Target, a post-transcriptional regulator from Halobacillus dabanensis (possibly a single domain of it): MDRNTLAYYLEDLWSKGFKLSDEDVQFIYFGKNSTNATEWKTIIALRMTLKIQKSFDPSFFISVLEYVSSPHIKQKRQAYEAIESRLSIAETTNH

Starting nanobody (VHH): QVQLVESGGGLVQPGGSLRLSCAASGFDFSRADVGWYRQAPGKQRELVARFYLSIMASYADSVKGRFTISGDNAKNTVYLQMNSLKPEDTAVYYCNAKTSDFLTNSRRYDYWGQGTQVTVSS

The predicted pose of the binder on its target:
Amino acid sequence: MDRNTLAYYLEDLWSKGFKLSDEDVQFIYFGKNSTNATEWKTIIALRMTLKIQKSFDPSFFISVLEYVSSPHIKQKRQAYEAIESRLSIAETTNH
Amino acid sequence: QVQLVESGGGLVQPGGSLRLSCAASGFDFSRADVGWYRQAPGKQRELVARFYLSIMASYADSVKGRFTISGDNAKNTVYLQMNSLKPEDTAVYYCNAKTSDFLTNSRRYDYWGQGTQVTVSS
């Protein structure tokens, strides 16, 4: 199994005790397809959603996915840096 | 101030229909994860239907084919159409909305209405 696929990542989450419902998984694939996101961008958006929100939050996931789906982001490090930079700005404006 | 107000509950005979409404003020349902939950006496609250950002609906097995969730973005309202009602559908029905937005608000918000009673009895 290719370790860089969304399917592998979801199986890995399940084996580690992250219990995403079937409906959550369906929504993740819907989001990937609607934004034309790559596998690795989808994984990053999901990973960051789980890290920040401590659970699967569909509205947060979609907004991160839309943000990193920019064609200007071509590497994983760029995606993580973009997300972390935007979080710093959002914290400043969320009094 | 955010407020969720459920309505449309009542007493109905088996086989009947009801439409529940959940009207929101202070936030936008179209960007929220909306759920209808129910709680019968002596039981735990259970998810009945979920509306992912007004796009994708899902249902508990016990209500599939009988209940339909829908929305009216202009009225900022989500509906639960309940057909072919059974005595086991008797419960207080609650509207729930969860939202957060990476770009505008990183905080997670979780709002509940006060509930509306549905009673299915002869």

The site is mostly helical, and residues are numbered sequentially along each chain. Nanobody CDR2 lies against target E23, D24, F27, F30, P58 and I62. CDR3 follows target Q53 to F60 and reaches a largely hydrophobic surface that includes V64, Y67, I83 and L87. All structures and effects here come from computational prediction, and real binding may differ. Each mutant is built on and compared with the incumbent, the best design so far.

S58V alters a CDR2 serine that packs against target E23. Predicted affinity falls sharply, and the mutant cannot be placed reliably on the target. Valine may fit poorly because it brings a wholly nonpolar side chain next to a carboxylate.

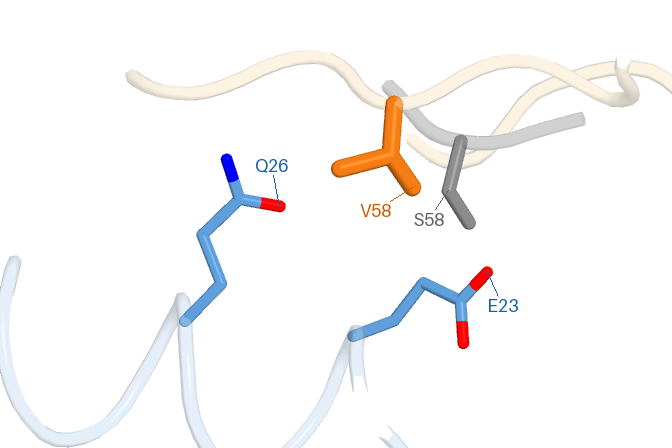
S58V near target E23 and Q26, with the old side chain gray, the new one orange and target residues blue. In every panel, a dashed line is a polar contact in that particular model; the discussion ignores those that don't recur across predictions.

N105P replaces a CDR3 asparagine that only grazes target N94. Predicted affinity is essentially unchanged, so the starting design stays. The proline rests against target A90, while binder Y52 loses its hydrogen bond to the backbone of target D24. The loop seems to accept a rigid residue here without profiting from it.

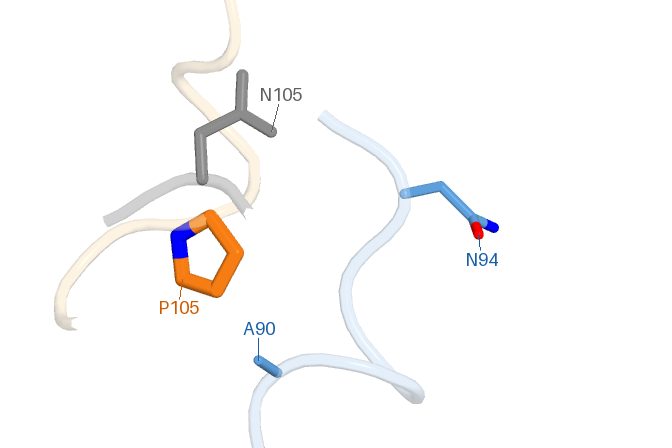
N105P with target A90 and N94.

S58Y returns to the serine beside target E23. It is predicted to impair binding severely, and no credible complex emerges. Tyrosine has a hydroxyl, but holds it at the end of a ring that is probably too large for this position.

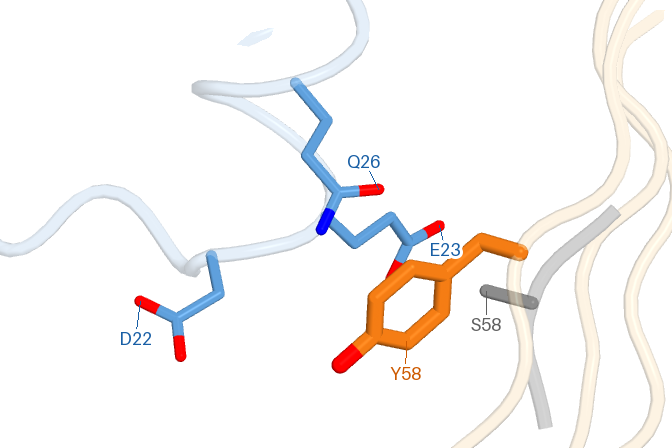
S58Y with target D22, E23 and Q26.

In Y52D+T99Y+R107Q, the CDR2 tyrosine being replaced packs against target E23, F27 and P58 and hydrogen bonds to D24. Binder T99 brushes target S59, and R107 brushes target N94 and H95. Predicted affinity is far lower, with no dependable pose. The replacements cannot be separated, but Y52D is a likely culprit, since it removes an aromatic contact and puts negative charge beside two acidic target residues.

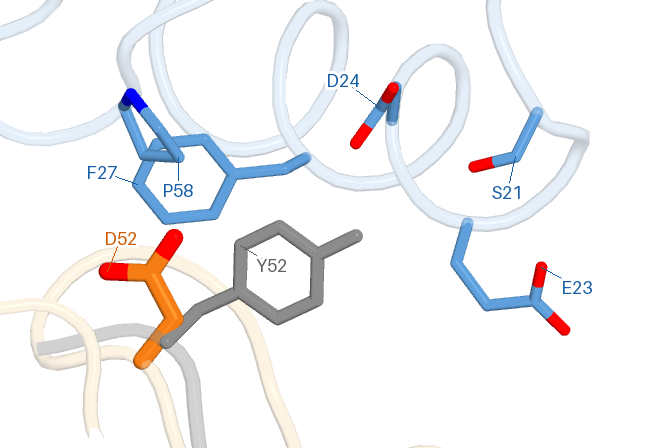
Y52D, overlaid on the earlier design's pose, with target S21, E23, D24, F27 and P58.

S58T+T99V changes the serine against target E23 and the CDR3 threonine at the edge of target S59. The pair is predicted to improve binding and becomes the incumbent. Both new residues keep the old contacts. Elsewhere, binder I55 gains packing against target F27, and the backbone of binder T104 bonds to target N94. Threonine resembles valine in shape but retains a hydroxyl, which suggests that position 58 needs a small polar group. The gain itself could come from either replacement.

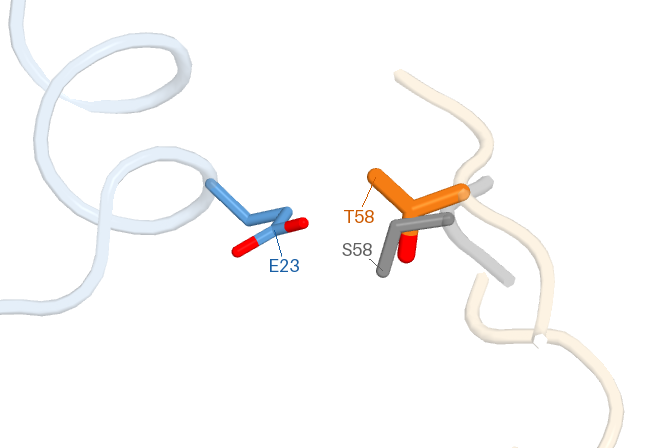
S58T beside target E23.

S106T modifies a CDR3 serine that lies against target F60 and makes a backbone hydrogen bond to target Q53. Predicted affinity stays about level, and the replacement is not kept. Threonine preserves both interactions and adds packing against target I52. Binder S100, however, loses its hydrogen bonds to target Q53 and the F60 backbone, which may cancel the benefit.

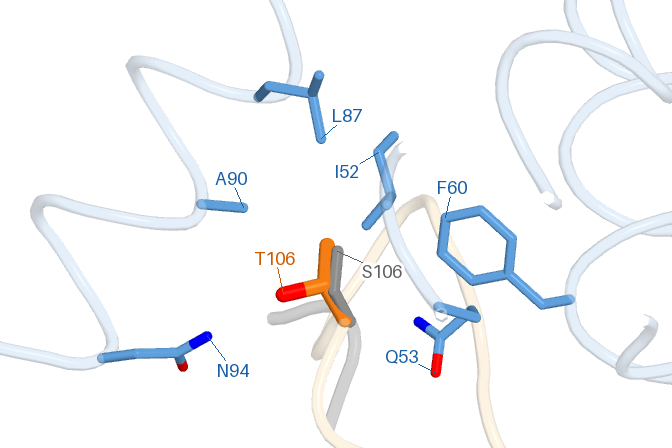
S106T among target I52, Q53, F60, L87, A90 and N94.

L53G+D101S+N105D involves a CDR2 leucine seated among target F27, P58, S59 and I62. Binder D101 lightly contacts target F60 and S63, and N105 now rests on target N94. Predicted affinity decreases steeply, and the binding mode becomes uncertain. Glycine would leave the hydrophobic patch unfilled and loosen CDR2, although the other replacements may contribute.

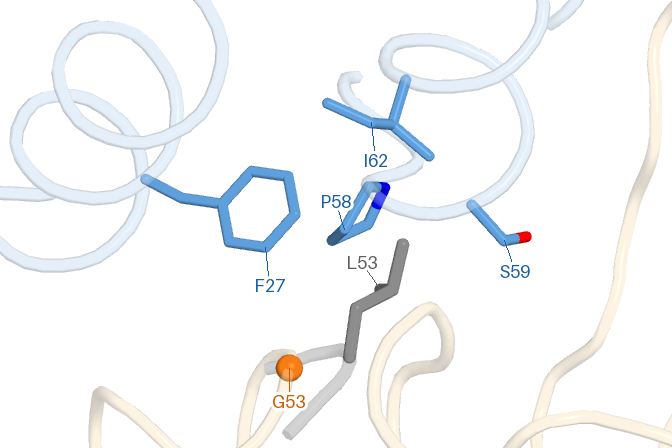
L53G with target F27, P58, S59 and I62.

F102Y+L103I alters neighboring CDR3 residues. F102 nestles among target F60, S63, V64, Y67, I83, R86 and L87, with a backbone hydrogen bond to S63. L103 lies against target Y67 and R86, with a backbone hydrogen bond to R86. The mutant is predicted to impair binding greatly and has no well-defined pose. A hydroxyl may be costly to bury in this mostly nonpolar pocket, and isoleucine's branching near the backbone could disturb the loop.

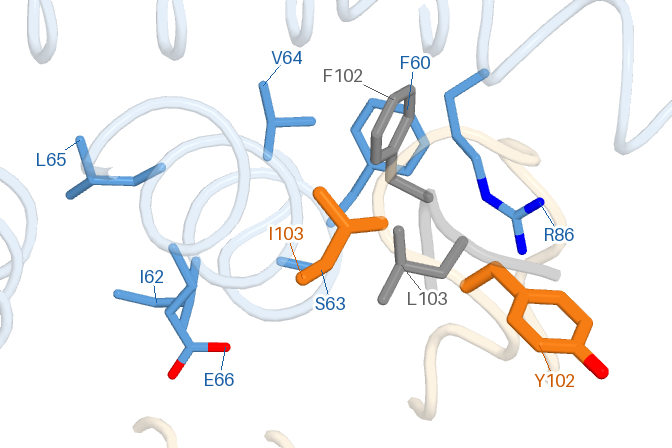
F102Y+L103I, superimposed on the earlier design's pose, with target F60, I62, S63, V64, L65, E66 and R86.

S100I replaces a CDR3 serine that hydrogen bonds to target Q53, packs against target F60 and uses its backbone to bond to target S59 and F60. Predicted affinity is much lower, and the nanobody finds no convincing position. Isoleucine lacks the hydroxyl, and its bulk probably keeps the two backbones apart.

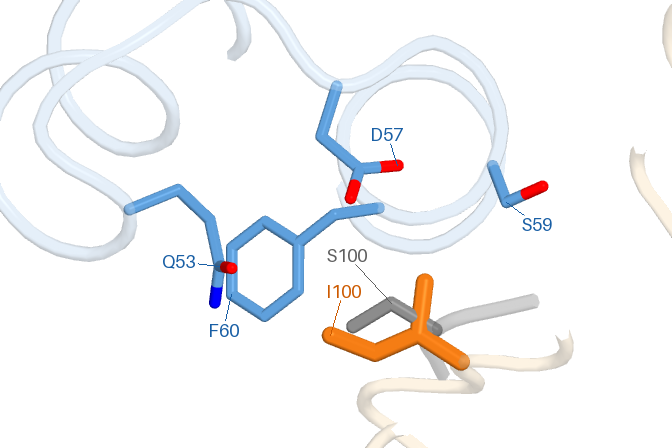
S100I with target Q53, D57, S59 and F60.

I55K+S100R changes that same serine along with a CDR2 isoleucine that lies on target F27 and F30. A large decrease in affinity is predicted, again without a trustworthy complex. Lysine would bring charge onto an aromatic patch, and arginine is probably too long for the serine's space despite the nearby target D57. Either could account for the loss.

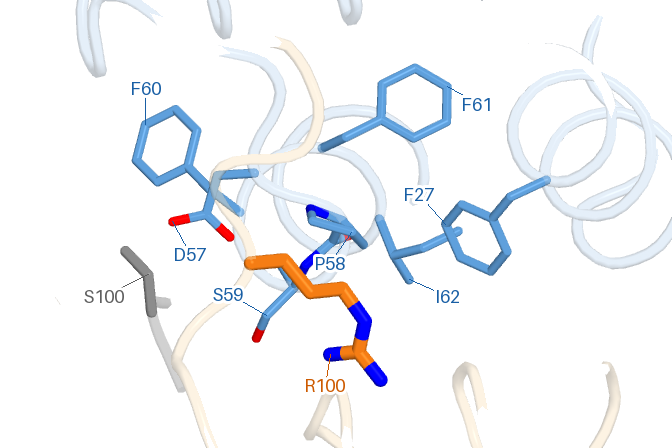
S100R, overlaid on the earlier design's pose, with target F27, D57, P58, S59, F60, F61 and I62.

L53V+N105D+S106T revisits the leucine among target F27, P58, S59 and I62, the asparagine on target N94, and the serine beside target Q53 and F60. Predicted affinity increases, and all three replacements are carried forward. V53 keeps the hydrophobic contacts but leaves target S59, D105 just reaches target F60, and T106 adds target I52. Binder I55 now meets target I62 and binder R108 hydrogen bonds to target Q53. The salt bridge from binder R50 to target D24 and the bond from binder T104 to target N94 both disappear.

Valine, unlike glycine, still covers the patch and may let CDR2 settle closer. S106T made little difference alone, so the gain presumably needs at least one of its partners.

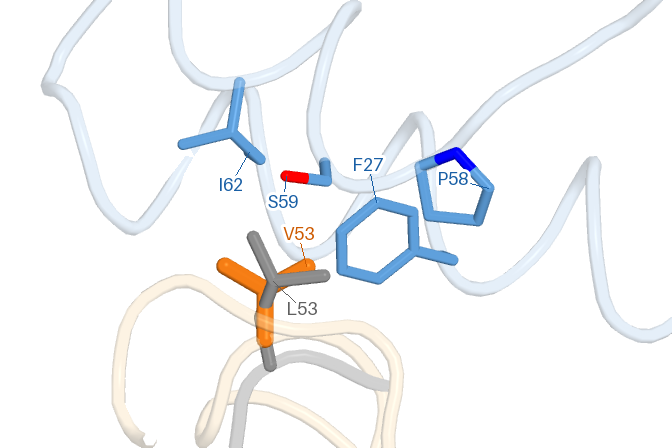
L53V with target F27, P58, S59 and I62.

K98G+V99Y replaces two CDR3 residues that only skim target S59. Predicted affinity is lower. The new residues touch S59 just as lightly, but binder R108 loses its packing and hydrogen bonds with target Q53. Changes at the base of CDR3 may thus shift the loop's far end.

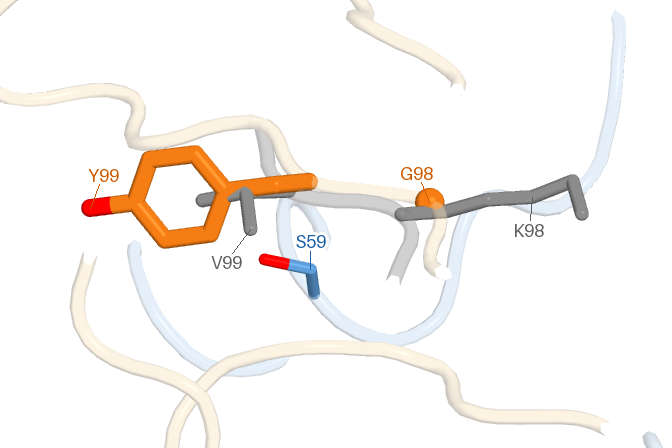
K98G+V99Y near target S59.

In R31Y+T104I, the original CDR1 arginine forms a salt bridge with target E66 and a backbone hydrogen bond to target S59, while the CDR3 threonine grazes target A90. This mutant is predicted to impair binding. Y31 keeps the backbone bond but cannot form the salt bridge, and I104 makes only glancing contact with target A90 and N94. The lost charge pair is the simplest explanation, though it is not tested alone.

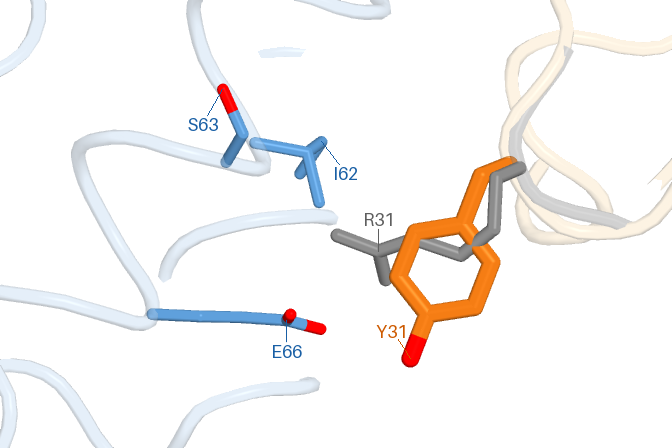
R31Y with target I62, S63 and E66.

V99T+D105N+T106S restores three starting residues. Binder V99 and D105 lightly touch target S59 and F60, respectively, and T106 packs against target I52 and F60 while bonding to Q53. Predicted affinity decreases. S106 retains the backbone bond but loses the packing, and N105 returns to target N94. Binder R50 regains its salt bridge to target D24, whereas binder R31 loses its bond to target S59 and R108 no longer packs against target Q53. The incumbent's three residues evidently help as a set, possibly in part through the methyl group of T106.

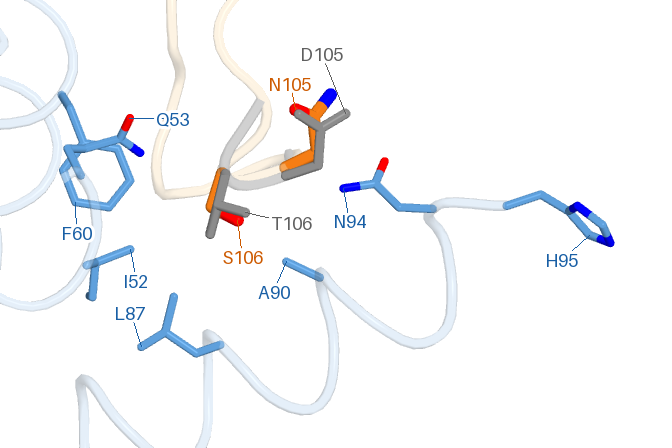
T106S and D105N with target I52, Q53, F60, L87, A90, N94 and H95.

K98Y changes only the lysine at the fringe of target S59. Predicted affinity drops drastically, and no reliable pose is obtained. So faint a contact does not explain the loss. The lysine may support the shape of CDR3, or its charge may complement nearby target D57.

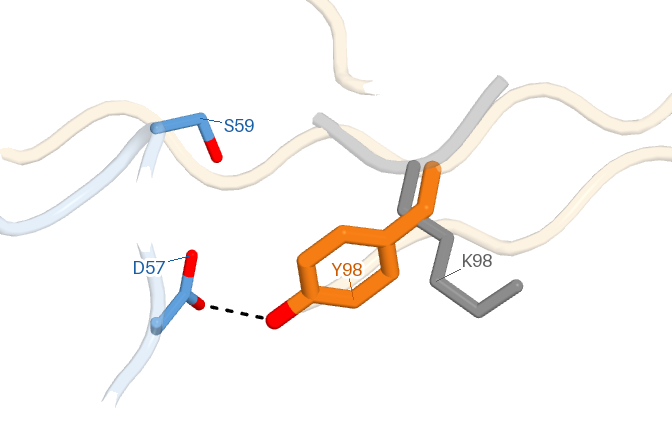
K98Y with target D57 and S59.

F29L replaces a CDR1 phenylalanine that has no lasting contact with the target. It is predicted to improve binding, and the mutant becomes the incumbent. Leucine also stays clear of the target, so contacts offer no explanation. This position often faces the nanobody core, and the effect may come through CDR1 conformation.

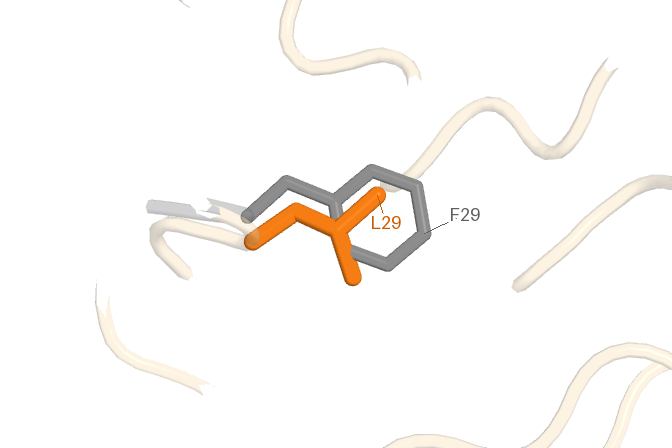
F29L, with no target residue close enough to be drawn.

D33M+F102Y changes a CDR1 aspartate that rests on target P58 and the phenylalanine in the pocket lined by target F60, V64, I83 and L87. Predicted affinity is far lower, and the complex is no longer well defined. Both mutants carrying F102Y behave this way, consistent with a pocket that excludes the hydroxyl, although each has a second replacement.

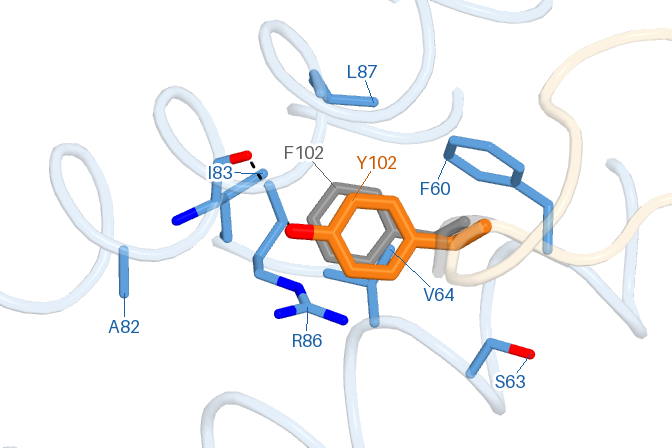
F102Y with target F60, S63, V64, A82, I83, R86 and L87.

Y52H+S100H alters the tyrosine against target E23, F27 and P58 and the serine bonded to target Q53, S59 and F60. The pair is predicted to impair binding heavily. H52 retains only target F27. H100 keeps the backbone bonds and packs against target Q53, D57 and F60, but hydrogen bonds to D57 instead of Q53. Binder T106 trades its contacts with target I52 and Q53 for a bond to N94, binder R108 stops packing against target Q53, and binder D33 comes close to the like-charged target D57. Histidine seems too small to stand in for Y52 and large enough at position 100 to displace its neighbors.

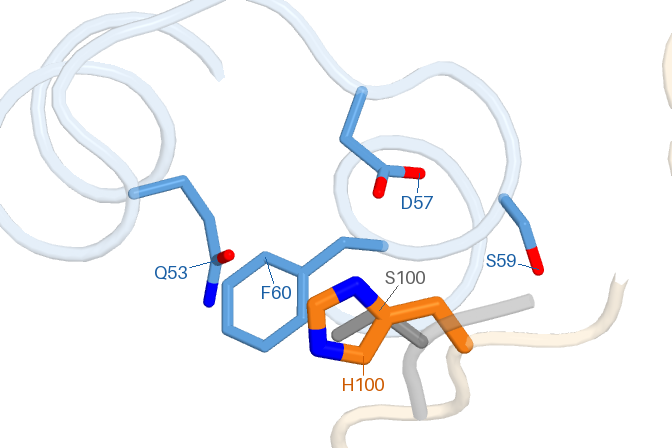
S100H with target Q53, D57, S59 and F60.

K98N+R107N removes two positive CDR3 residues that brush target S59 and N94, respectively. Predicted affinity decreases. N98 still skims S59, while N107 loses steady contact. Binder V53 and T106 gain packing against target S59 and F60, respectively, and R108 gains a salt bridge to target D57. Binder R31 loses its bond to target S59, Y52 leaves target E23, and R108 releases the target Q53 backbone. As with the other K98 mutants, altered loop support or charge is a plausible cause.

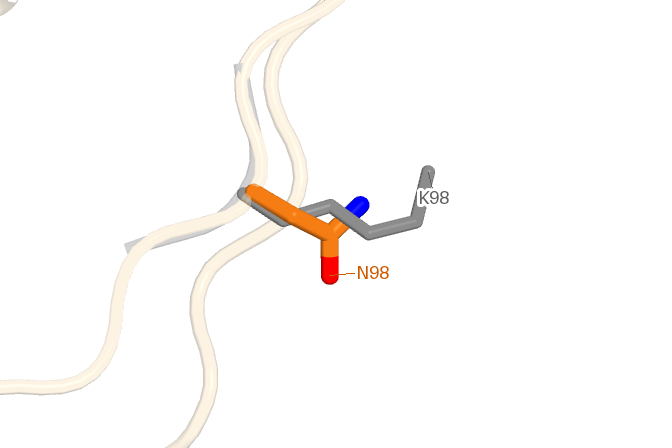
K98N, with no target residue near enough to be shown.

The best design overall is F29L+L53V+S58T+T99V+N105D+S106T. Its predicted affinity is far higher than that of the starting nanobody, and its interface is modelled with moderate confidence.

Final nanobody: QVQLVESGGGLVQPGGSLRLSCAASGFDLSRADVGWYRQAPGKQRELVARFYVSIMATYADSVKGRFTISGDNAKNTVYLQMNSLKPEDTAVYYCNAKVSDFLTDTRRYDYWGQGTQVTVSS

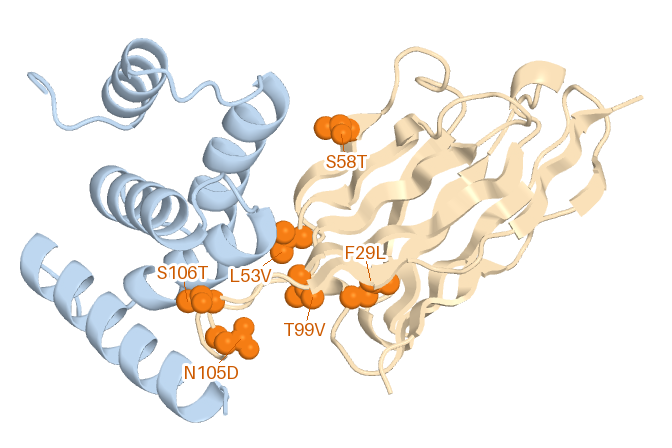
The final complex, with the target pale blue, the binder pale orange and side chains that differ from the start as orange spheres.

The predictions favor a binder that covers two hydrophobic areas of this target and hydrogen bonds to the stretch between them. Binder F102 fills the pocket around target F60, V64, I83 and L87, with L103 alongside on target Y67 and R86. Binder Y52, V53, I55 and M56 supply aromatic and aliphatic packing across target F27, F30, P58 and I62. Between these areas, a small serine at binder position 100 appears to let the backbone bond to target S59 and F60, while binder T106 and R108 hold target Q53.

At the margins, the predictions favor a small hydroxyl residue at binder position 58 beside target E23, and an arginine at binder position 31 opposite target E66. Binder K98 and L29 are worth keeping despite having little or no target contact. The clearest things to avoid are a bulky residue at binder position 100, valine or tyrosine at 58, and tyrosine at 98. Evidence from combined replacements also argues against tyrosine at binder position 102, glycine at 53, a charged residue at 55, and aspartate or histidine at 52.